Nanobody design against a phage ABA sandwich domain-containing protein

Target, a phage ABA sandwich domain-containing protein from a marine sediment metagenome: MTSEQIARVRSEVEFSIKCEKEDIPIEGNVWAMGGNADDDLAAEALVRSGLESGNPWAWCCVKVTAKWRELEASDYLGACTYESEAEFYAEGGYFQDMQSEALATLLDLIENVQI

Starting nanobody (the binder), numbered sequentially along the chain: QVQLQESGGGLVQAGGSLRLSCTASGRFFSRYTMGWFRQAPGKDREFVAAINGRDGLADNAGSVKGRFTISRDNAKNTVYLQMNSLKPEDTAVYYCAATRARGRRDADWYDYWGQGTQVTVSS

Predicted starting complex, target first:
């Protein structure tokens, strides 16, 4: 694709986010600051408490979708733990990287269908 | 898609040190959790170490804690395993692996794997 074609897609692309249920078990998969068994168990308990209180962002698989016209591509980030959707959107976090990955995949799809 | 290439393996005497490198091809290396696994002849593949993407938190298997250090250089798309105080029990093929933060110790949750590099520790 030319630089002009890429710029057009970037100007027209729409992004969306979903917080999906995480199938990865919580046990053994929560990162804690101290890096020891007691800190890991405490972090796991906080994750479980967040889910029990009705916060789906406490343990989720985040999906970011880039859509252009009839084409779309997605990127996924599993085993996520956040207090809220707003925390996921924060500058310097994973959201911007995931947008870039989803867009890159979308651009590859566009090139493969000769648009 | 990520392609992984290990290097730095070899023969070393017990008590010695070795540094493994794993270079990733592909975009957005900084968001992947990178892991090192090893497999000795006749044994199952076992977790060695992992390092989280953007916040850089690391986890080591108990058998290597204090001796091995995982680190990453996101500018070079490279993860390292510094191995000190090597023992004959550390002899194995070492594999680099990557995942989109879906797990850290369980090999089943890693999506991408390198071809492996042999480390042999003589007594």

All structures and binding effects here come from computation, not experiment.

Briefly, what does I51F/R100Q do to the starting binder?

Prediction: It impairs binding. In the binder's CDR3, R100 forms salt bridges with target D75 and E101 and a backbone hydrogen bond with G78, while I51 in CDR2 only grazes target W31. The mutant cannot be placed reliably on the target. Losing the positive charge is a plausible cause, but the substitutions are not tested separately. The starting design remains the current lead.

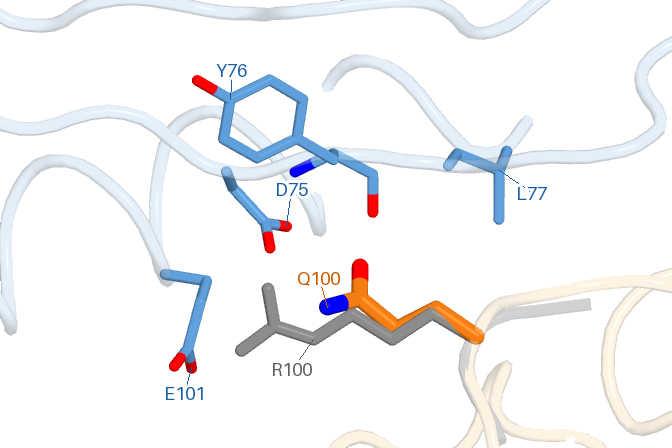
R100Q laid onto the earlier design's pose near target D75, Y76, L77 and E101, with the old side chain gray, the new one orange and target residues blue. The close-ups each come from a single predicted structure, whose polar contacts are dashed; the discussion ignores those that don't recur across predictions.

Will R31V let the binder engage the target more strongly?

Prediction: Yes, more strongly. R31 in CDR1 pairs with target D75, hydrogen-bonds to the Y76 backbone and rests on Y94, whereas valine simply packs against D97. Binder R105 gains a salt bridge with target D40, but binder N52, R100 and R104 lose polar links to target Y94, E101 and V30, respectively. These contacts do not readily explain the gain. R31V joins the current lead.

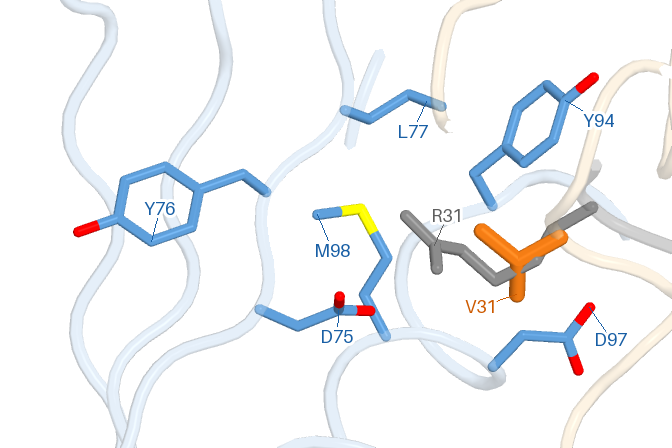
R31V with target D75, Y76, L77, Y94, D97 and M98.

Can you tell me whether binding gets worse or better with F28W?

Prediction: Much worse, most likely. F28 in CDR1 lies against target S100, E101 and A104, and with tryptophan no dependable pose emerges. The larger ring may not fit against this helical surface. F28 stays.

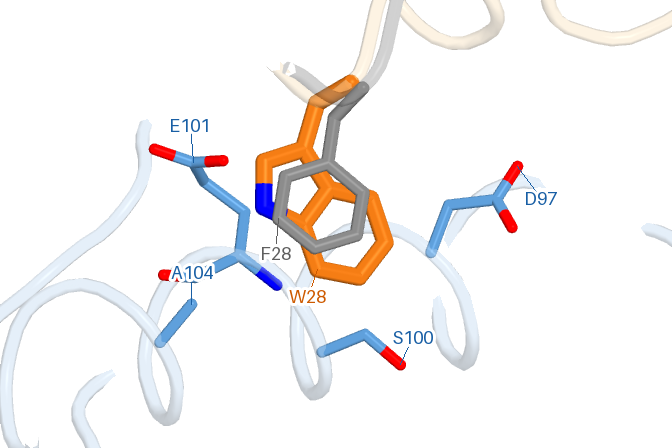
F28W laid onto the earlier design's pose near target D97, S100, E101 and A104.

Can I order F28I without worrying about losing binding?

Prediction: Yes, binding should hold steady. Isoleucine keeps the contact with target E101 and exchanges S100 and A104 for D97, while binder R100 adds a hydrogen bond to the target's Y76 backbone. An aromatic ring seems unnecessary here, but the current lead is unchanged.

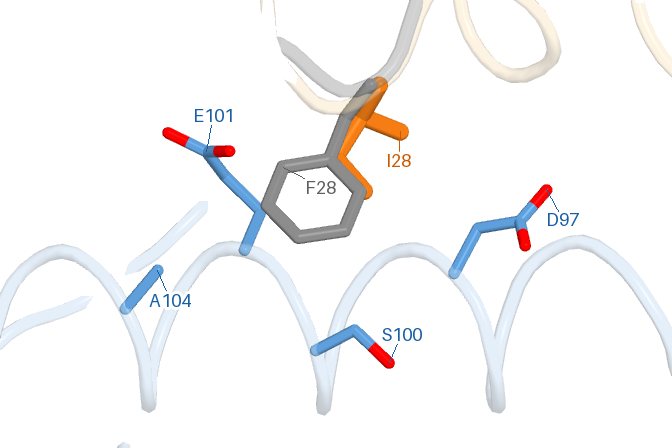
F28I with target D97, S100, E101 and A104.

What consequence does R54S/W109E have for binding?

Prediction: Binding becomes much weaker. R54 in CDR2 packs and hydrogen-bonds at target G93 and Y94 and pairs with D97, and W109 in CDR3 covers target I24 and P25. The mutant has no reliable pose. Serine probably offers too little reach, and glutamate suits a nonpolar patch poorly, so either could be responsible. Neither is kept.

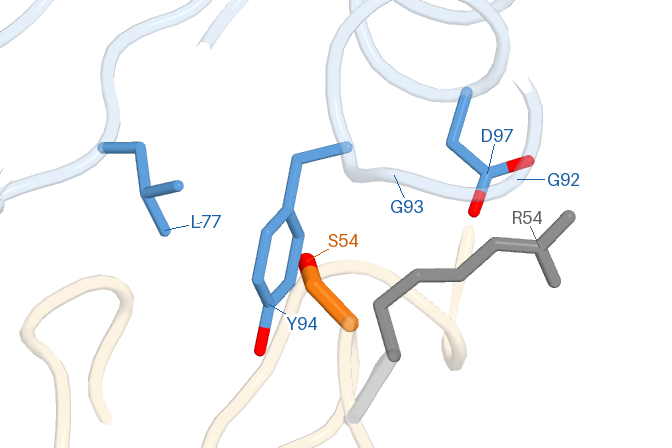
R54S laid onto the earlier design's pose near target L77, G92, G93, Y94 and D97.

Up, down or flat: how does R100F affect binding?

Prediction: Down, sharply. Binder R100 holds target D75 by a salt bridge and G78 backbone to backbone. Phenylalanine cannot pair with an acid, and the modelled placement becomes uncertain. This single substitution suggests that the site wants a flexible, positive side chain. R100 stays.

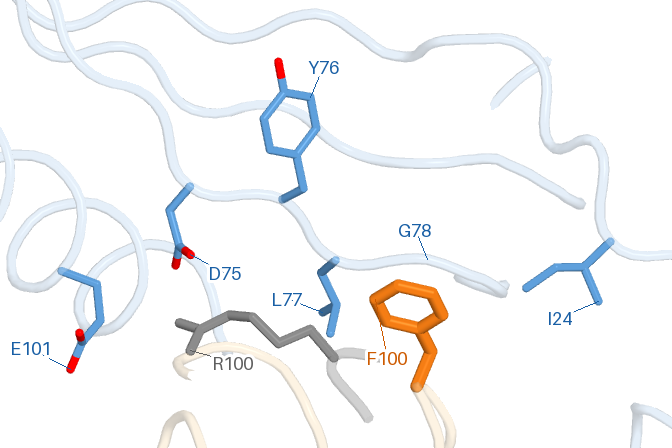
R100F with target I24, D75, Y76, L77, G78 and E101.

Briefly, what does R54H/R102L/W109Y do to binding?

Prediction: It improves it. Binder H54 still packs on target G93 and Y94 and keeps the backbone hydrogen bond to Y94, though arginine's salt bridge to D97 and bond to G93 are absent. In CDR3, L102 inherits arginine's packing on target L77, C80 and Y94 and its backbone bond to G78, and Y109 covers I24 and P25 as tryptophan does. Leucine may suit that largely nonpolar site better than a charge, but no substitution can be credited alone. All three enter the current lead.

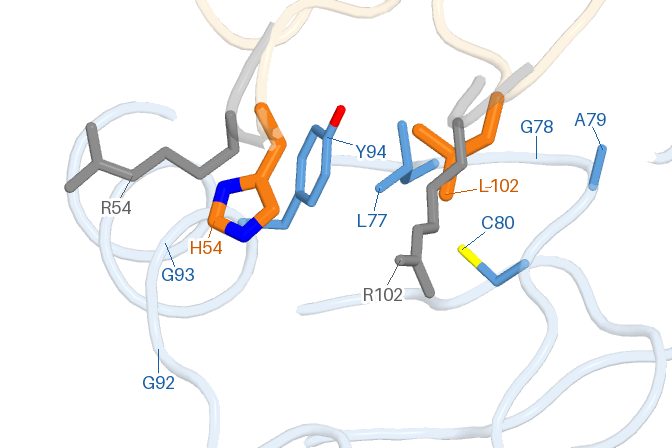
R102L and R54H with target L77, G78, A79, C80, G92, G93 and Y94.

Will A50P/H54P/L102I let the binder engage the target more strongly?

Prediction: No, far less strongly. In the current lead, A50 in CDR2 touches target W31, H54 bonds through its backbone to Y94, and L102 sits against L77, C80 and Y94. The mutant finds no trustworthy pose. Proline lacks a backbone NH and may distort CDR2, while isoleucine branches closer to the backbone than leucine. Their effects cannot be separated, and all are dropped.

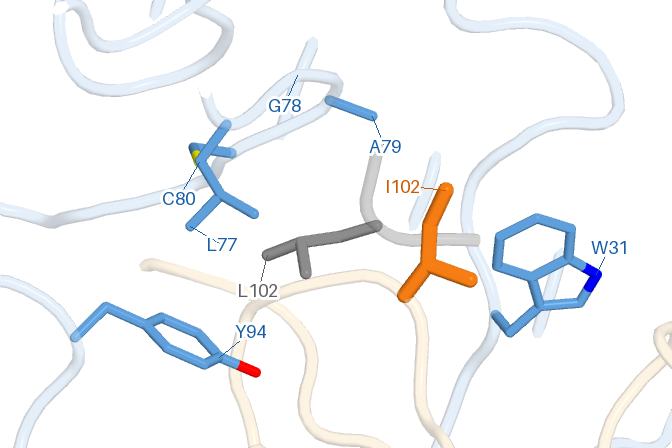
L102I with target W31, L77, G78, A79, C80 and Y94.

Does binding get worse or better with N52V?

Prediction: Worse, most likely. At this CDR2 position both asparagine and valine pack on target W31, so the contacts leave the loss unexplained. Asparagine may support the loop's shape better. N52 stays.

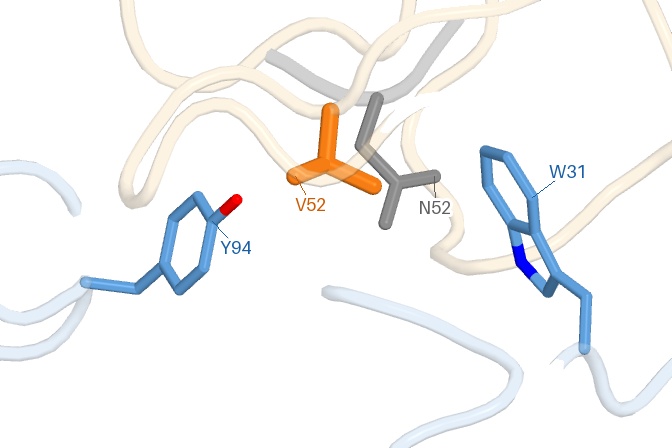
N52V with target W31 and Y94.

Can I order F28E without worrying about losing binding?

Prediction: Yes, binding should improve. Glutamate replaces phenylalanine's packing on target S100, E101 and A104 with packing on D97 and E101, whose negative charges would ordinarily repel it. Meanwhile, binder V31 gains contact with target M98, and binder R104 hydrogen-bonds to the target's N29 backbone. The benefit may come from these adjustments elsewhere. F28E joins the current lead.

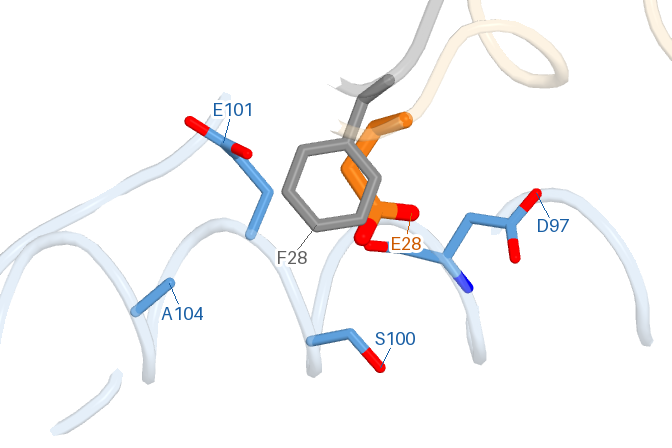
F28E with target D97, S100, E101 and A104.

What consequence does A101T/R105S have for binding?

Prediction: Essentially none. In CDR3, T101 packs on target G78 just as alanine does. S105 gives up arginine's salt bridge to target D40 and only brushes W31, so that bridge appears dispensable, at least alongside T101. The current lead stands.

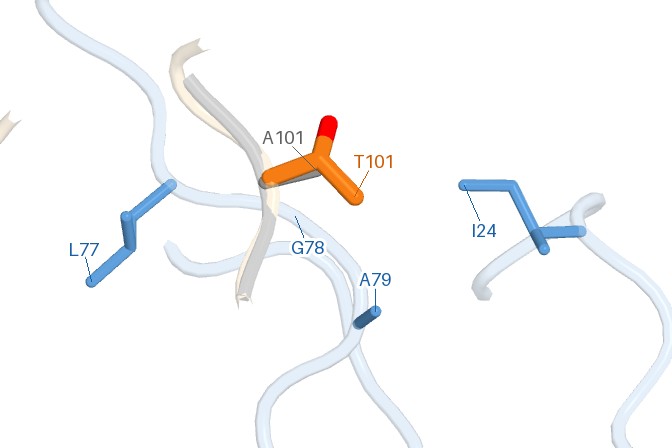
A101T with target I24, L77, G78 and A79.

Up, down or flat: how does H54N/A58T/R105P affect binding?

Prediction: Down. In the current lead, H54 now hydrogen-bonds to target G93 and D97 as well as Y94. Asparagine keeps Y94 and D97 but loses G93. Position 58 in CDR2 only skims target W31 either way, and P105 gives up W31 and D40 for a faint touch on N29. Binder R104 and D106 form new backbone bonds to target N29, replacing an earlier R104 bond, and R104 meets W31, but binder V31 leaves target M98. Thinner packing at 54 or a reshaped CDR3 could explain the drop. None is kept.

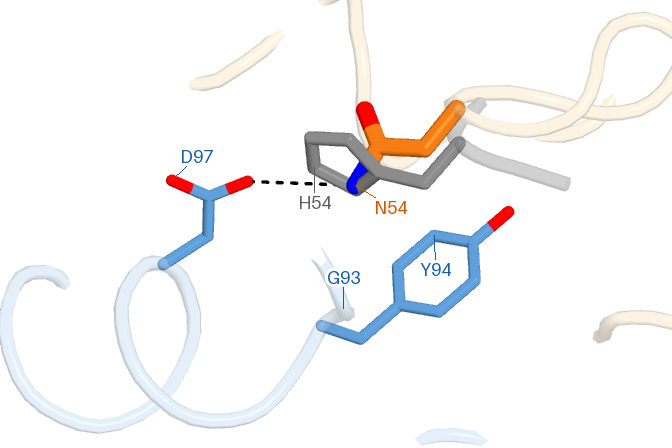
H54N with target G93, Y94 and D97.

Briefly, what does A50I do to binding?

Prediction: It has no real effect. Alanine and isoleucine both pack on target W31, so there seems to be room for a larger nonpolar group but no reward for it. A50 stays.

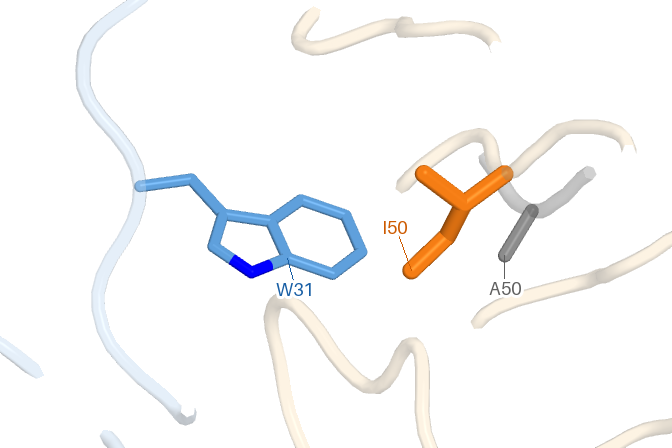
A50I with target W31.

Will S30T/L102W let the binder engage the target more strongly?

Prediction: No, far less strongly. In CDR1, T30 hydrogen-bonds to target D97, which serine only brushes. W102 keeps target L77, C80 and the G78 backbone bond, but leaves Y94 for T81 and Y82. Binder V31 also loses target M98, and binder R104 loses its bond to the N29 backbone. The bulky ring may push the interface out of position, though T30 could contribute. Both are dropped.

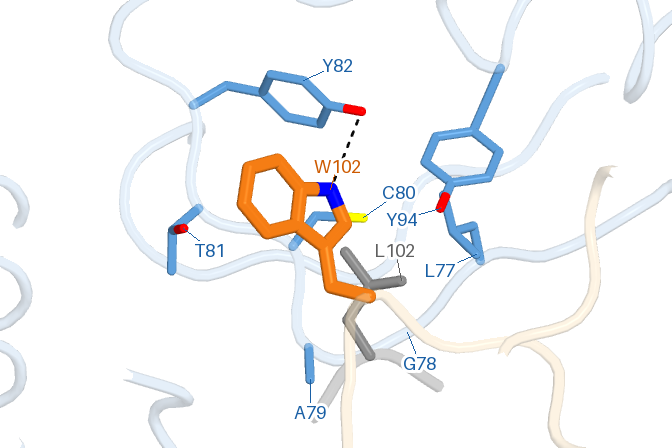
L102W with target L77, G78, A79, C80, T81, Y82 and Y94.

Can you tell me whether binding gets worse or better with R100K/R104V?

Prediction: Better, most likely. K100 preserves the salt bridge to target D75 and the backbone bond to G78. V104 in CDR3 trades arginine's packing and hydrogen bonds at target N29 for light touches on I24, N29, W31 and A79, and binder R105 takes up hydrogen bonds to G28 and N29. Binder E28 moves away from target D97 but nearer the acidic D75, and binder R27 leaves target A104. CDR3 may settle more comfortably, but neither substitution is isolated. Both enter the current lead.

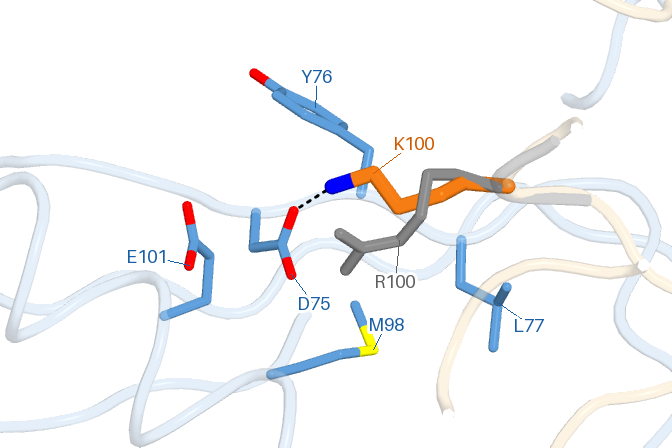
R100K with target D75, Y76, L77, M98 and E101.

Can I order G103Y without worrying about losing binding?

Prediction: Yes, binding should hold steady. G103 in CDR3 hydrogen-bonds through its backbone to target W31. Tyrosine loses that bond but packs on target V30, W31, W59, A79 and T81, and binder V104 settles against I24. The gains and the loss may cancel. G103 stays.

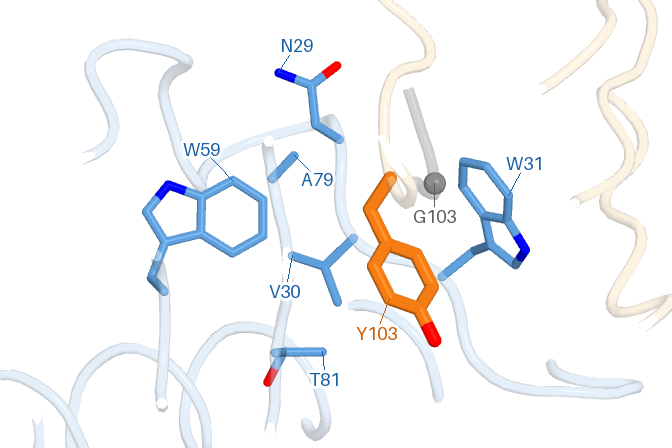
G103Y with target N29, V30, W31, W59, A79 and T81.

The best design overall carries F28E/R31V/R54H/R100K/R102L/R104V/W109Y. It has a confidently modelled interface and is predicted to bind far better than the start.

Final nanobody: QVQLQESGGGLVQAGGSLRLSCTASGREFSVYTMGWFRQAPGKDREFVAAINGHDGLADNAGSVKGRFTISRDNAKNTVYLQMNSLKPEDTAVYYCAATKALGVRDADYYDYWGQGTQVTVSS

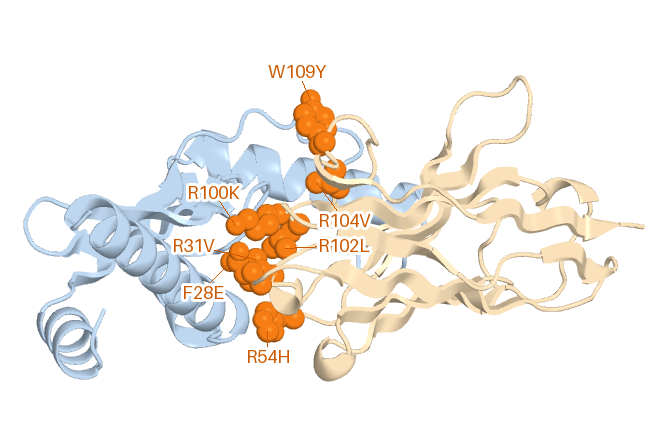
The whole final complex, with the target pale blue, the binder pale orange and side chains that differ from the start as orange spheres.

The predictions favor a CDR3 that pairs backbone to backbone with target G78, with lysine or arginine at binder position 100 for target D75. They favor leucine at 102 against target L77, C80 and Y94, and an aromatic ring at 109 over I24 and P25. In CDR2, they favor histidine at 54 against target G93 and Y94, and asparagine over valine at 52 beside W31. Valine does well at binder 31 and, together with K100, at 104. Glutamate is the best residue tried at 28, despite its acidic neighbours on the target.

The clearest substitutions to avoid are tryptophan at 28, phenylalanine at 100 and valine at 52. Prolines in CDR2 or CDR3, tryptophan at 102, serine or asparagine at 54 and glutamate at 109 are suspect, but appear only in combinations. Extra packing or another salt bridge does not by itself promise better predicted binding to this target.